Engineer: Which surface of the target, a prohead protease, does the minibinder cover?

The target sequence is: MNFKAKLRKDLLDDRILKFISKEKVYWLQSPSPSDLWIVYQIYNEKESFYVDNSNNARVYYIQVDIYTKDDYTDLEEIIRTVLKEKGYNLGTCADLYEKETGLYHKAMRFVYTDIL

The starting binder is: GFDLENVEFDGAIFVVRMTYEFPKTGARRIGDLLVGRPESPDDIREALDDAQDLLTEVANENGEDLTANLELIRIDDAGKQTVVATETLDIEAQ

Predicted starting complex, target first:
Amino acid sequence: MNFKAKLRKDLLDDRILKFISKEKVYWLQSPSPSDLWIVYQIYNEKESFYVDNSNNARVYYIQVDIYTKDDYTDLEEIIRTVLKEKGYNLGTCADLYEKETGLYHKAMRFVYTDIL
Amino acid sequence: GFDLENVEFDGAIFVVRMTYEFPKTGARRIGDLLVGRPESPDDIREALDDAQDLLTEVANENGEDLTANLELIRIDDAGKQTVVATETLDIEAQ
Repeated sequence: MNFKAKLRKDLLDDRILKFISKEKVYWLQSPSPSDLWIVYQIYNEKESFYVDNSNNARVYYIQVDIYTKDDYTDLEEIIRTVLKEKGYNLGTCADLYEKETGLYHKAMRFVYTDIL
Repeated sequence: GFDLENVEFDGAIFVVRMTYEFPKTGARRIGDLLVGRPESPDDIREALDDAQDLLTEVANENGEDLTANLELIRIDDAGKQTVVATETLDIEAQ
């Protein structure tokens, strides 16, 4: 399973799907705005050499975004929990809003290292 | 590119907000690329390159050219958002 497919599968965990339907989880492109959706992307990908047991690795840099007009606190927490359990390391997060559309937005960065 | 002459890098969080439109349908989309806590203009320029690459991938996946407005947003410790730079891009599908 390629990493893009793995990332989508990991985001469609049953615990996350209690807060959002799977049709509202989008690769790369936002849909026309609605009350709630998630966008995920891989914005960089690098090879790395590990000295531990002479393995190479591929490092994926991911961003997951929640867009909503409502409170996203519980959805944010379950995404962070699920992805951490599946081996993603959380990086920088940001809270934004867009005045013109009335959207609140949570951006979360993750790093996933796939040991080859 | 962004005019970064007066941008403060005091540990604030930066985001590149991409608002893009497909000319054929007029459909409008929004995406944000989190920069993190840049320390120099070079960190912002790298994020801009990443944003252009992502927008090119979007255009290619849709088979359509797009026009994008990029806003560089600075978020301070209190959560105040300030647009500190803007740019407009025309992206061609390949």

Analyst: The site is a face of beta strands with an adjoining loop, mixing hydrophobic and polar side chains. Every structure and outcome here is computed, with no lab measurement. The starting binder, our first working design, has no reliable placement on the target.

Engineer: What happens to binding with binder Gly36 to His in strand 2 and Leu54 to His in helix 1?

Analyst: It is predicted to fall. Neither design docks convincingly, so contacts cannot say why.

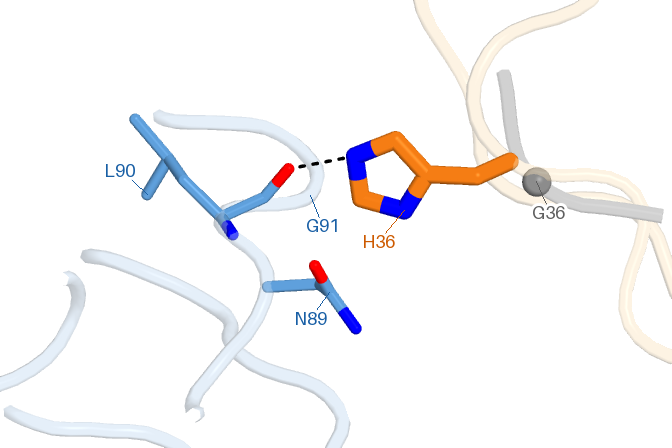
Gly36 to His near target Asn89 and Leu90, with the old binder overlaid on the new pose (old residue gray, new orange, target blue). The close-ups each come from a single predicted structure, whose polar contacts are dashed; some don't hold up in repeat predictions, and the text doesn't count them.

Engineer: Do Leu34 to Val in strand 2 and Gln81 to Arg in strand 4 raise, lower or preserve binding?

Analyst: They lower predicted binding. One shortens a hydrophobic side chain, the other adds positive charge, and placement stays uncertain.

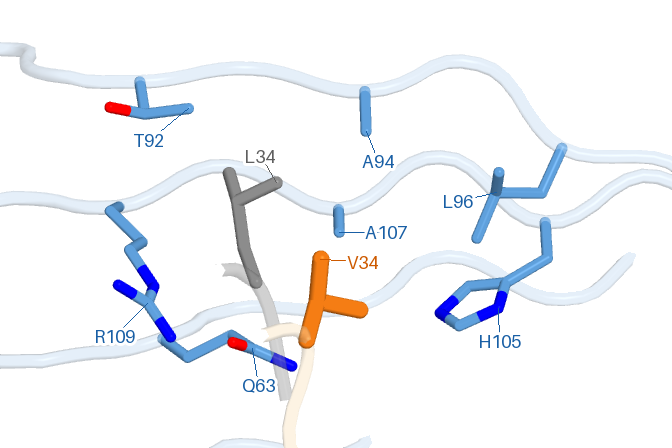
Leu34 to Val, with target Thr92, Ala94 and Ala107.

Engineer: Does it bind better with Ile30 to Pro in strand 2, Gly36 to Gln and Gln81 to Glu?

Analyst: No, it is expected to bind worse. Proline can disrupt a strand, but its effect is not isolated.

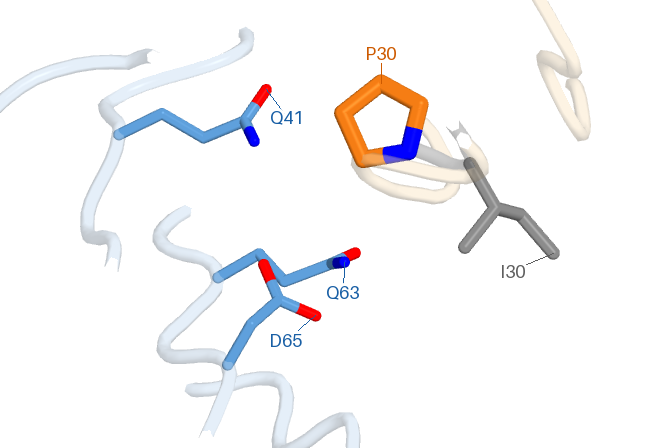
Ile30 to Pro, old binder overlaid, with target Gln41, Gln63 and Asp65.

Engineer: Would Arg29 to Glu and Leu34 to Tyr, both in strand 2, compromise the hold?

Analyst: Yes, in the prediction. Reversing a charge and adding a ring leaves the docking unresolved.

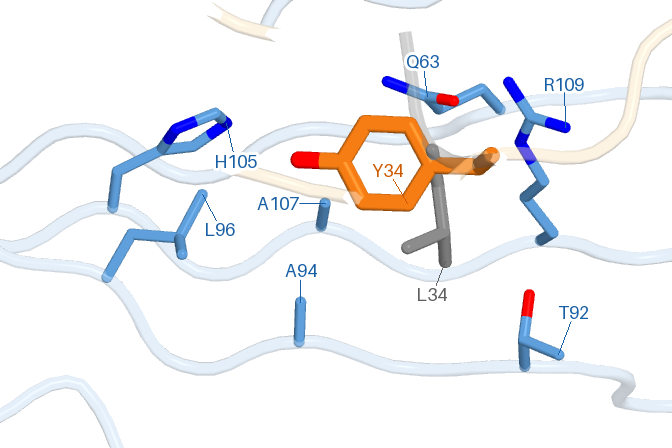
Leu34 to Tyr, with target Ala94, Leu96 and His105.

Engineer: True or false: Tyr20 to Asn in strand 1, with Asp32 to Gln and Leu34 to Gln in strand 2, favors binding.

Analyst: False; modelled binding weakens. All become neutral amides, with no dependable contacts to interpret.

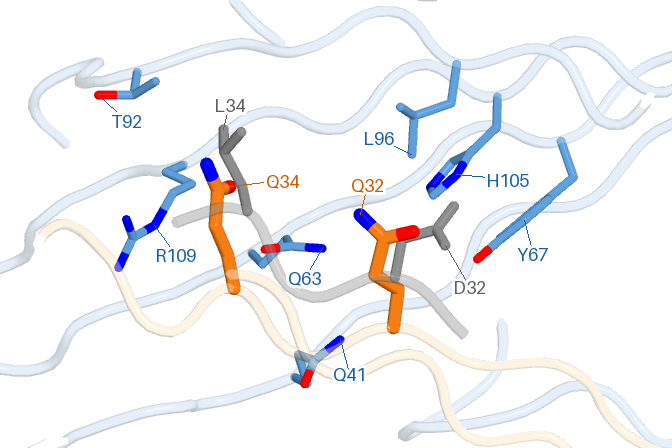
Leu34 to Gln and Asp32 to Gln, with target Gln63, Tyr67 and Thr92.

Engineer: How does binding respond to Asp32 to His, Gly36 to Asn and Gln81 to Lys?

Analyst: It is expected to drop. The binder's strands become more positive without finding a clear seat.

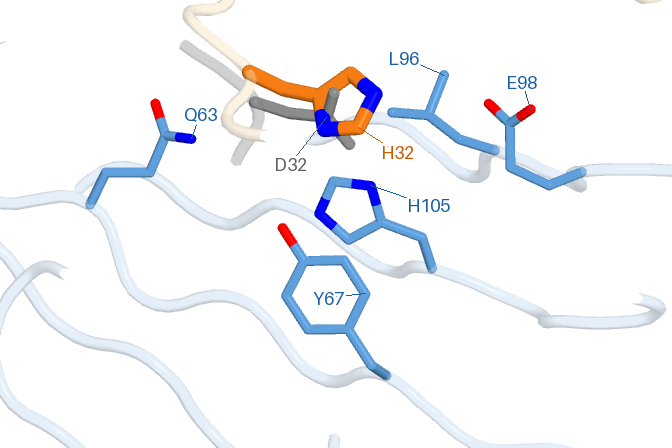
Asp32 to His, with target Tyr67, Glu98 and His105.

Engineer: Is binding raised, lowered or preserved by Ile13 to Trp and Phe22 to His in strand 1, plus Asp32 to Ile?

Analyst: Lowered, as computed. Bulk and polarity change together, and the arrangement is too uncertain to suggest a cause.

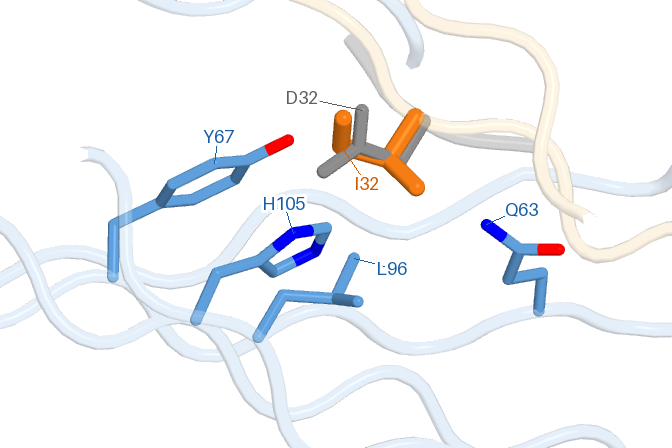
Asp32 to Ile, with target Tyr67, Leu96 and His105.

Engineer: Do Leu33 to Tyr in strand 2 and Glu61 to Asp in helix 1 improve binding?

Analyst: No, predicted binding is worse. The added ring and shortened acid yield no trustworthy interface.

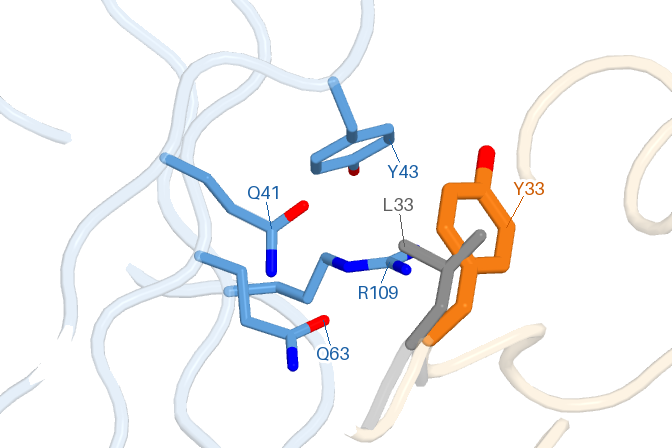
Leu33 to Tyr, with target Gln41, Tyr43 and Arg109.

Engineer: Would Leu33 to Thr, Leu34 to Glu and, in helix 1, Asn62 to Gln loosen the hold?

Analyst: Yes, that is the prediction. Strand 2 loses hydrophobic surface, though its partners remain undefined.

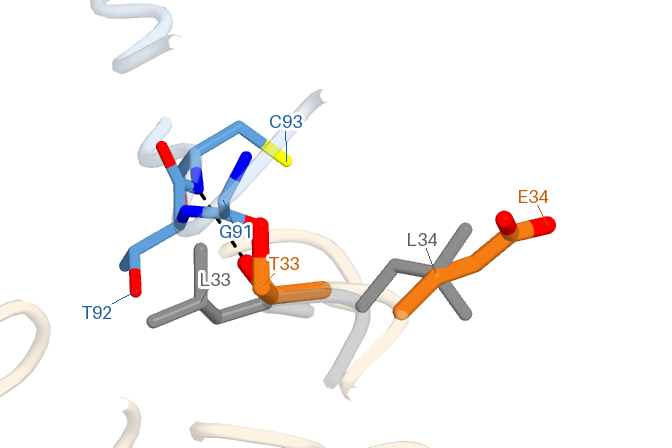
Leu34 to Glu and Leu33 to Thr, old binder overlaid, with target Gly91, Thr92 and Cys93.

Engineer: True or false: Tyr20 to Ile, Ile30 to Phe and Leu34 to Phe favor binding.

Analyst: False; they are predicted to disfavor it. These hydrophobic replacements also leave placement unsettled.

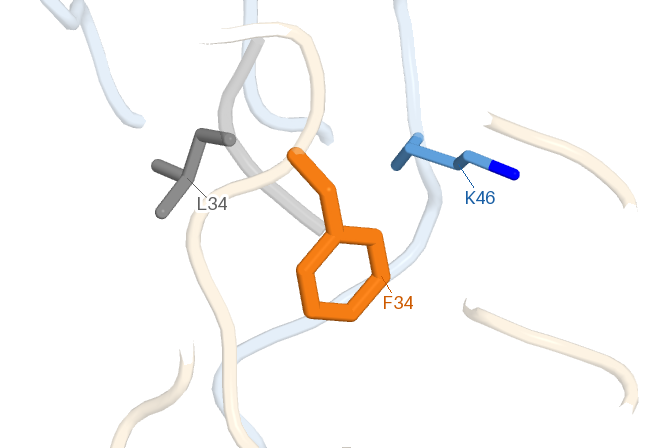
Leu34 to Phe, old binder overlaid, with target Lys46.

Engineer: What happens with Leu34 to Glu and, in helix 1, Asp50 to Trp?

Analyst: Computed binding goes down. The strand gains an acid and the helix trades one for a ring, with no reliable geometry to explain the drop.

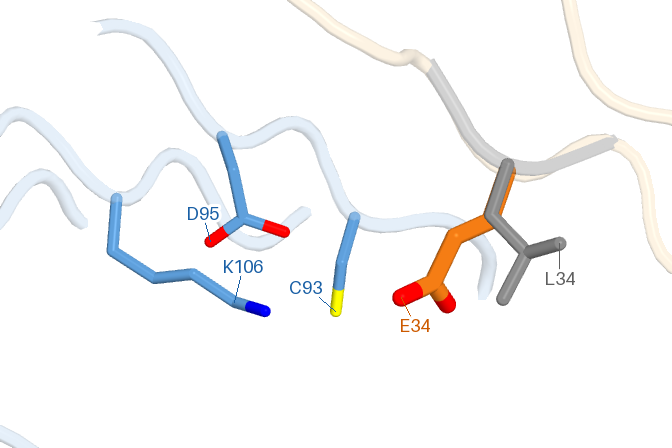
Leu34 to Glu, old binder overlaid, with target Cys93, Asp95 and Lys106.

Engineer: Do Gly31 to Trp in strand 2, Asp32 to Gln and Gln81 to Val raise, lower or preserve binding?

Analyst: They lower it in the prediction, again without interpretable contacts. The working design is still the starting sequence.

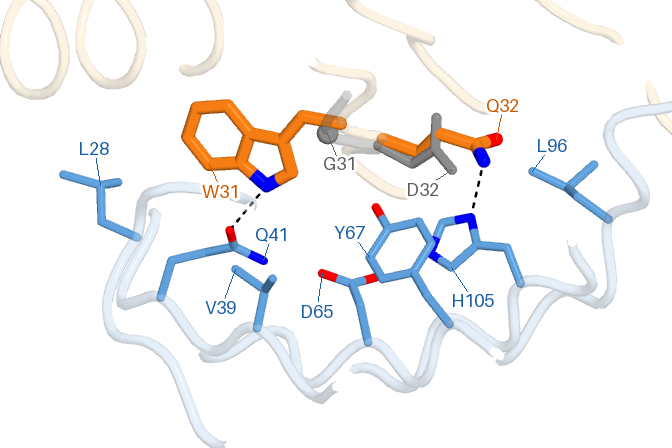
Asp32 to Gln and Gly31 to Trp, with target Leu28, Val39 and Tyr67.

Engineer: Do Ala27 to Glu and Ile30 to Glu, both in strand 2, make it bind better?

Analyst: Yes, predicted binding rises sharply, and this becomes the working design. The binder now has a defined placement, but the new residues' contacts do not explain it. Binder Glu27 makes no consistent target contact, and Glu30 sits near the like charge of target Glu98. The acids may discourage competing arrangements, though neither can be credited alone.

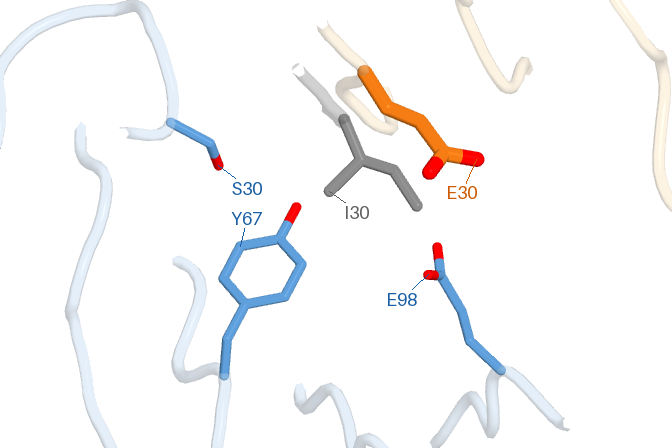
Ile30 to Glu, with target Ser30, Tyr67 and Glu98.

Engineer: Would Gly31 to Lys, Asp32 to Ala and, in helix 1, Ala51 to Val compromise the hold?

Analyst: Unlikely; the modelled hold tightens greatly, and all three join the working design. Binder Gly31 only grazes target Tyr67, whereas Lys31 reaches out to hydrogen-bond with target Gln41 and the Leu28 backbone. Ala32 keeps the backbone hydrogen bond to target Gln63. It gives up aspartate's packing and hydrogen bond with target His105, but removes a negative charge near Glu98, plausibly easing repulsion. Neither residue at position 51 steadily touches the target.

Elsewhere, binder Tyr20 gains a hydrogen bond to target Gln29, while binder Asp50 and Glu61 settle against target Tyr43 and Leu28, respectively. Binder Glu46 loses its salt bridge to target Lys46. The credit belongs to the combination.

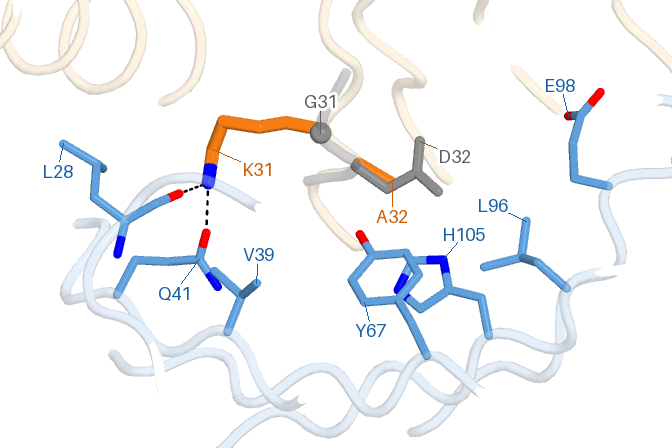
Asp32 to Ala and Gly31 to Lys, with target Leu28, Gln41, Glu98 and His105.

Engineer: True or false: against this working design, Leu34 to Gln and Gln81 to Ser favor binding.

Analyst: False; predicted binding is about the same, so neither is kept. Binder Gln34 retains much of leucine's packing and adds hydrogen bonds to target Thr92 and the Ala107 backbone, but loses the backbone bond to Arg109. The shorter Ser81 only brushes target Leu96 and loses the bond to the Tyr97 backbone. Binder Leu33 gains contact with target Gln63 as binder Ile13 leaves target Thr92. Gains and losses may cancel.

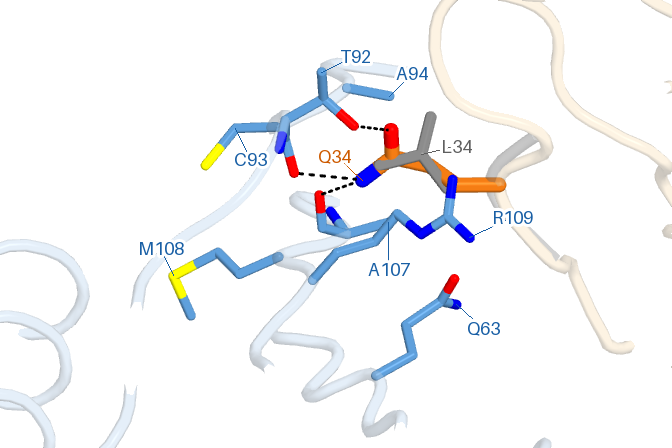
Leu34 to Gln, with target Gln63, Thr92, Ala107 and Arg109.

Engineer: What happens with Glu30 to Arg, Val58 to Leu in helix 1 and Glu64 to Gln in a loop?

Analyst: Binding is expected to stay roughly put, and the working design stands. Binder Arg30 removes the like-charge pairing with target Glu98 and makes a backbone hydrogen bond to Gln29. Leu58 keeps valine's contact with target Leu28 but not Gln29, which also loses its bond from binder Asn62. Position 64 has no steady contact either way. Binder Arg29 meets target Pro31 and the Glu46 salt bridge returns, so this may be another even trade.

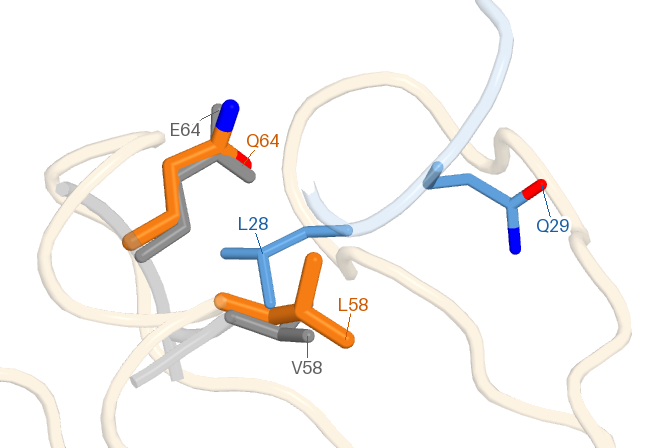
Val58 to Leu and Glu64 to Gln, with target Leu28 and Gln29.

Engineer: Do Arg29 to Phe, Leu33 to Pro and, in helix 1, Glu57 to Leu raise, lower or preserve binding?

Analyst: They lower predicted binding severely and are dropped. Binder Phe29 merely skims the target loop, losing arginine's hydrogen bond to Gln29. Pro33 still rests against target Tyr43, and Leu57 contacts target Trp27 as well as Leu28. Although binder Leu34 and Gln81 gain contacts, Leu34 leaves target Ala94, Val35 loses its backbone bond to target Arg109, and Asp50 leaves target Tyr43. Proline, rigid and lacking a backbone NH, may distort strand 2, but the other edits could share the blame.

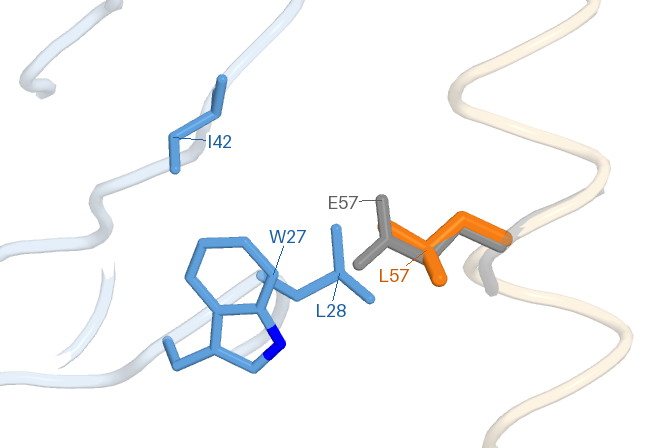
Glu57 to Leu, with target Trp27, Leu28 and Ile42.

Engineer: Which design is best overall?

Analyst: The one carrying Ala27 to Glu, Ile30 to Glu, Gly31 to Lys, Asp32 to Ala and Ala51 to Val. Its predicted binding is far better than the start's, with a confidently modelled interface.

Its sequence is: GFDLENVEFDGAIFVVRMTYEFPKTGERREKALLVGRPESPDDIREALDDVQDLLTEVANENGEDLTANLELIRIDDAGKQTVVATETLDIEAQ

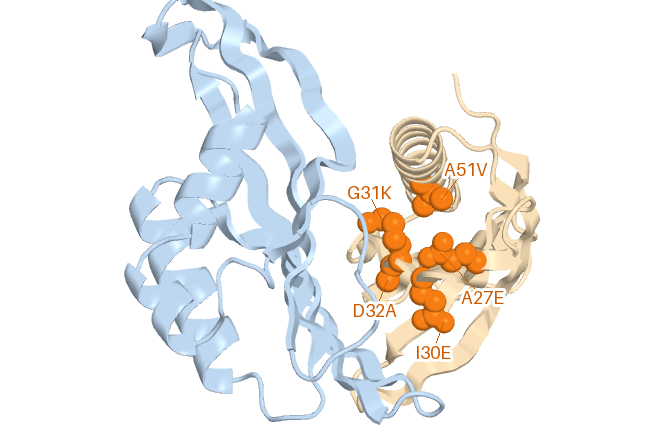
The final complex, target pale blue and binder pale orange, with side chains that differ from the start as orange spheres.

Engineer: What does this target want from a binder?

Analyst: The predictions favor a strand 2 whose backbone at positions 32, 34 and 35 hydrogen-bonds with target Gln63 and Arg109. They favor a long donor, lysine, at 31 together with a small neutral residue at 32. Binder Leu33 covers target Tyr43, and Leu34 fills the patch around target Thr92, Ala94 and Ala107, where glutamine also appears tolerable. Glutamates at 27 and 30 help as a pair, though 30 need not stay acidic.

Around that strand, hydrophobic binder Leu54 and Val58 cover target Leu28, and binder Val15 and Ile75 cover target Leu96. Polar binder Tyr20, Arg29 and Asn62 bond to target Gln29, while binder Arg17 pairs with target Glu98. As inferences from combined edits, the predictions argue against an acid at 32, and against proline at 33 coupled with losing the donor at 29.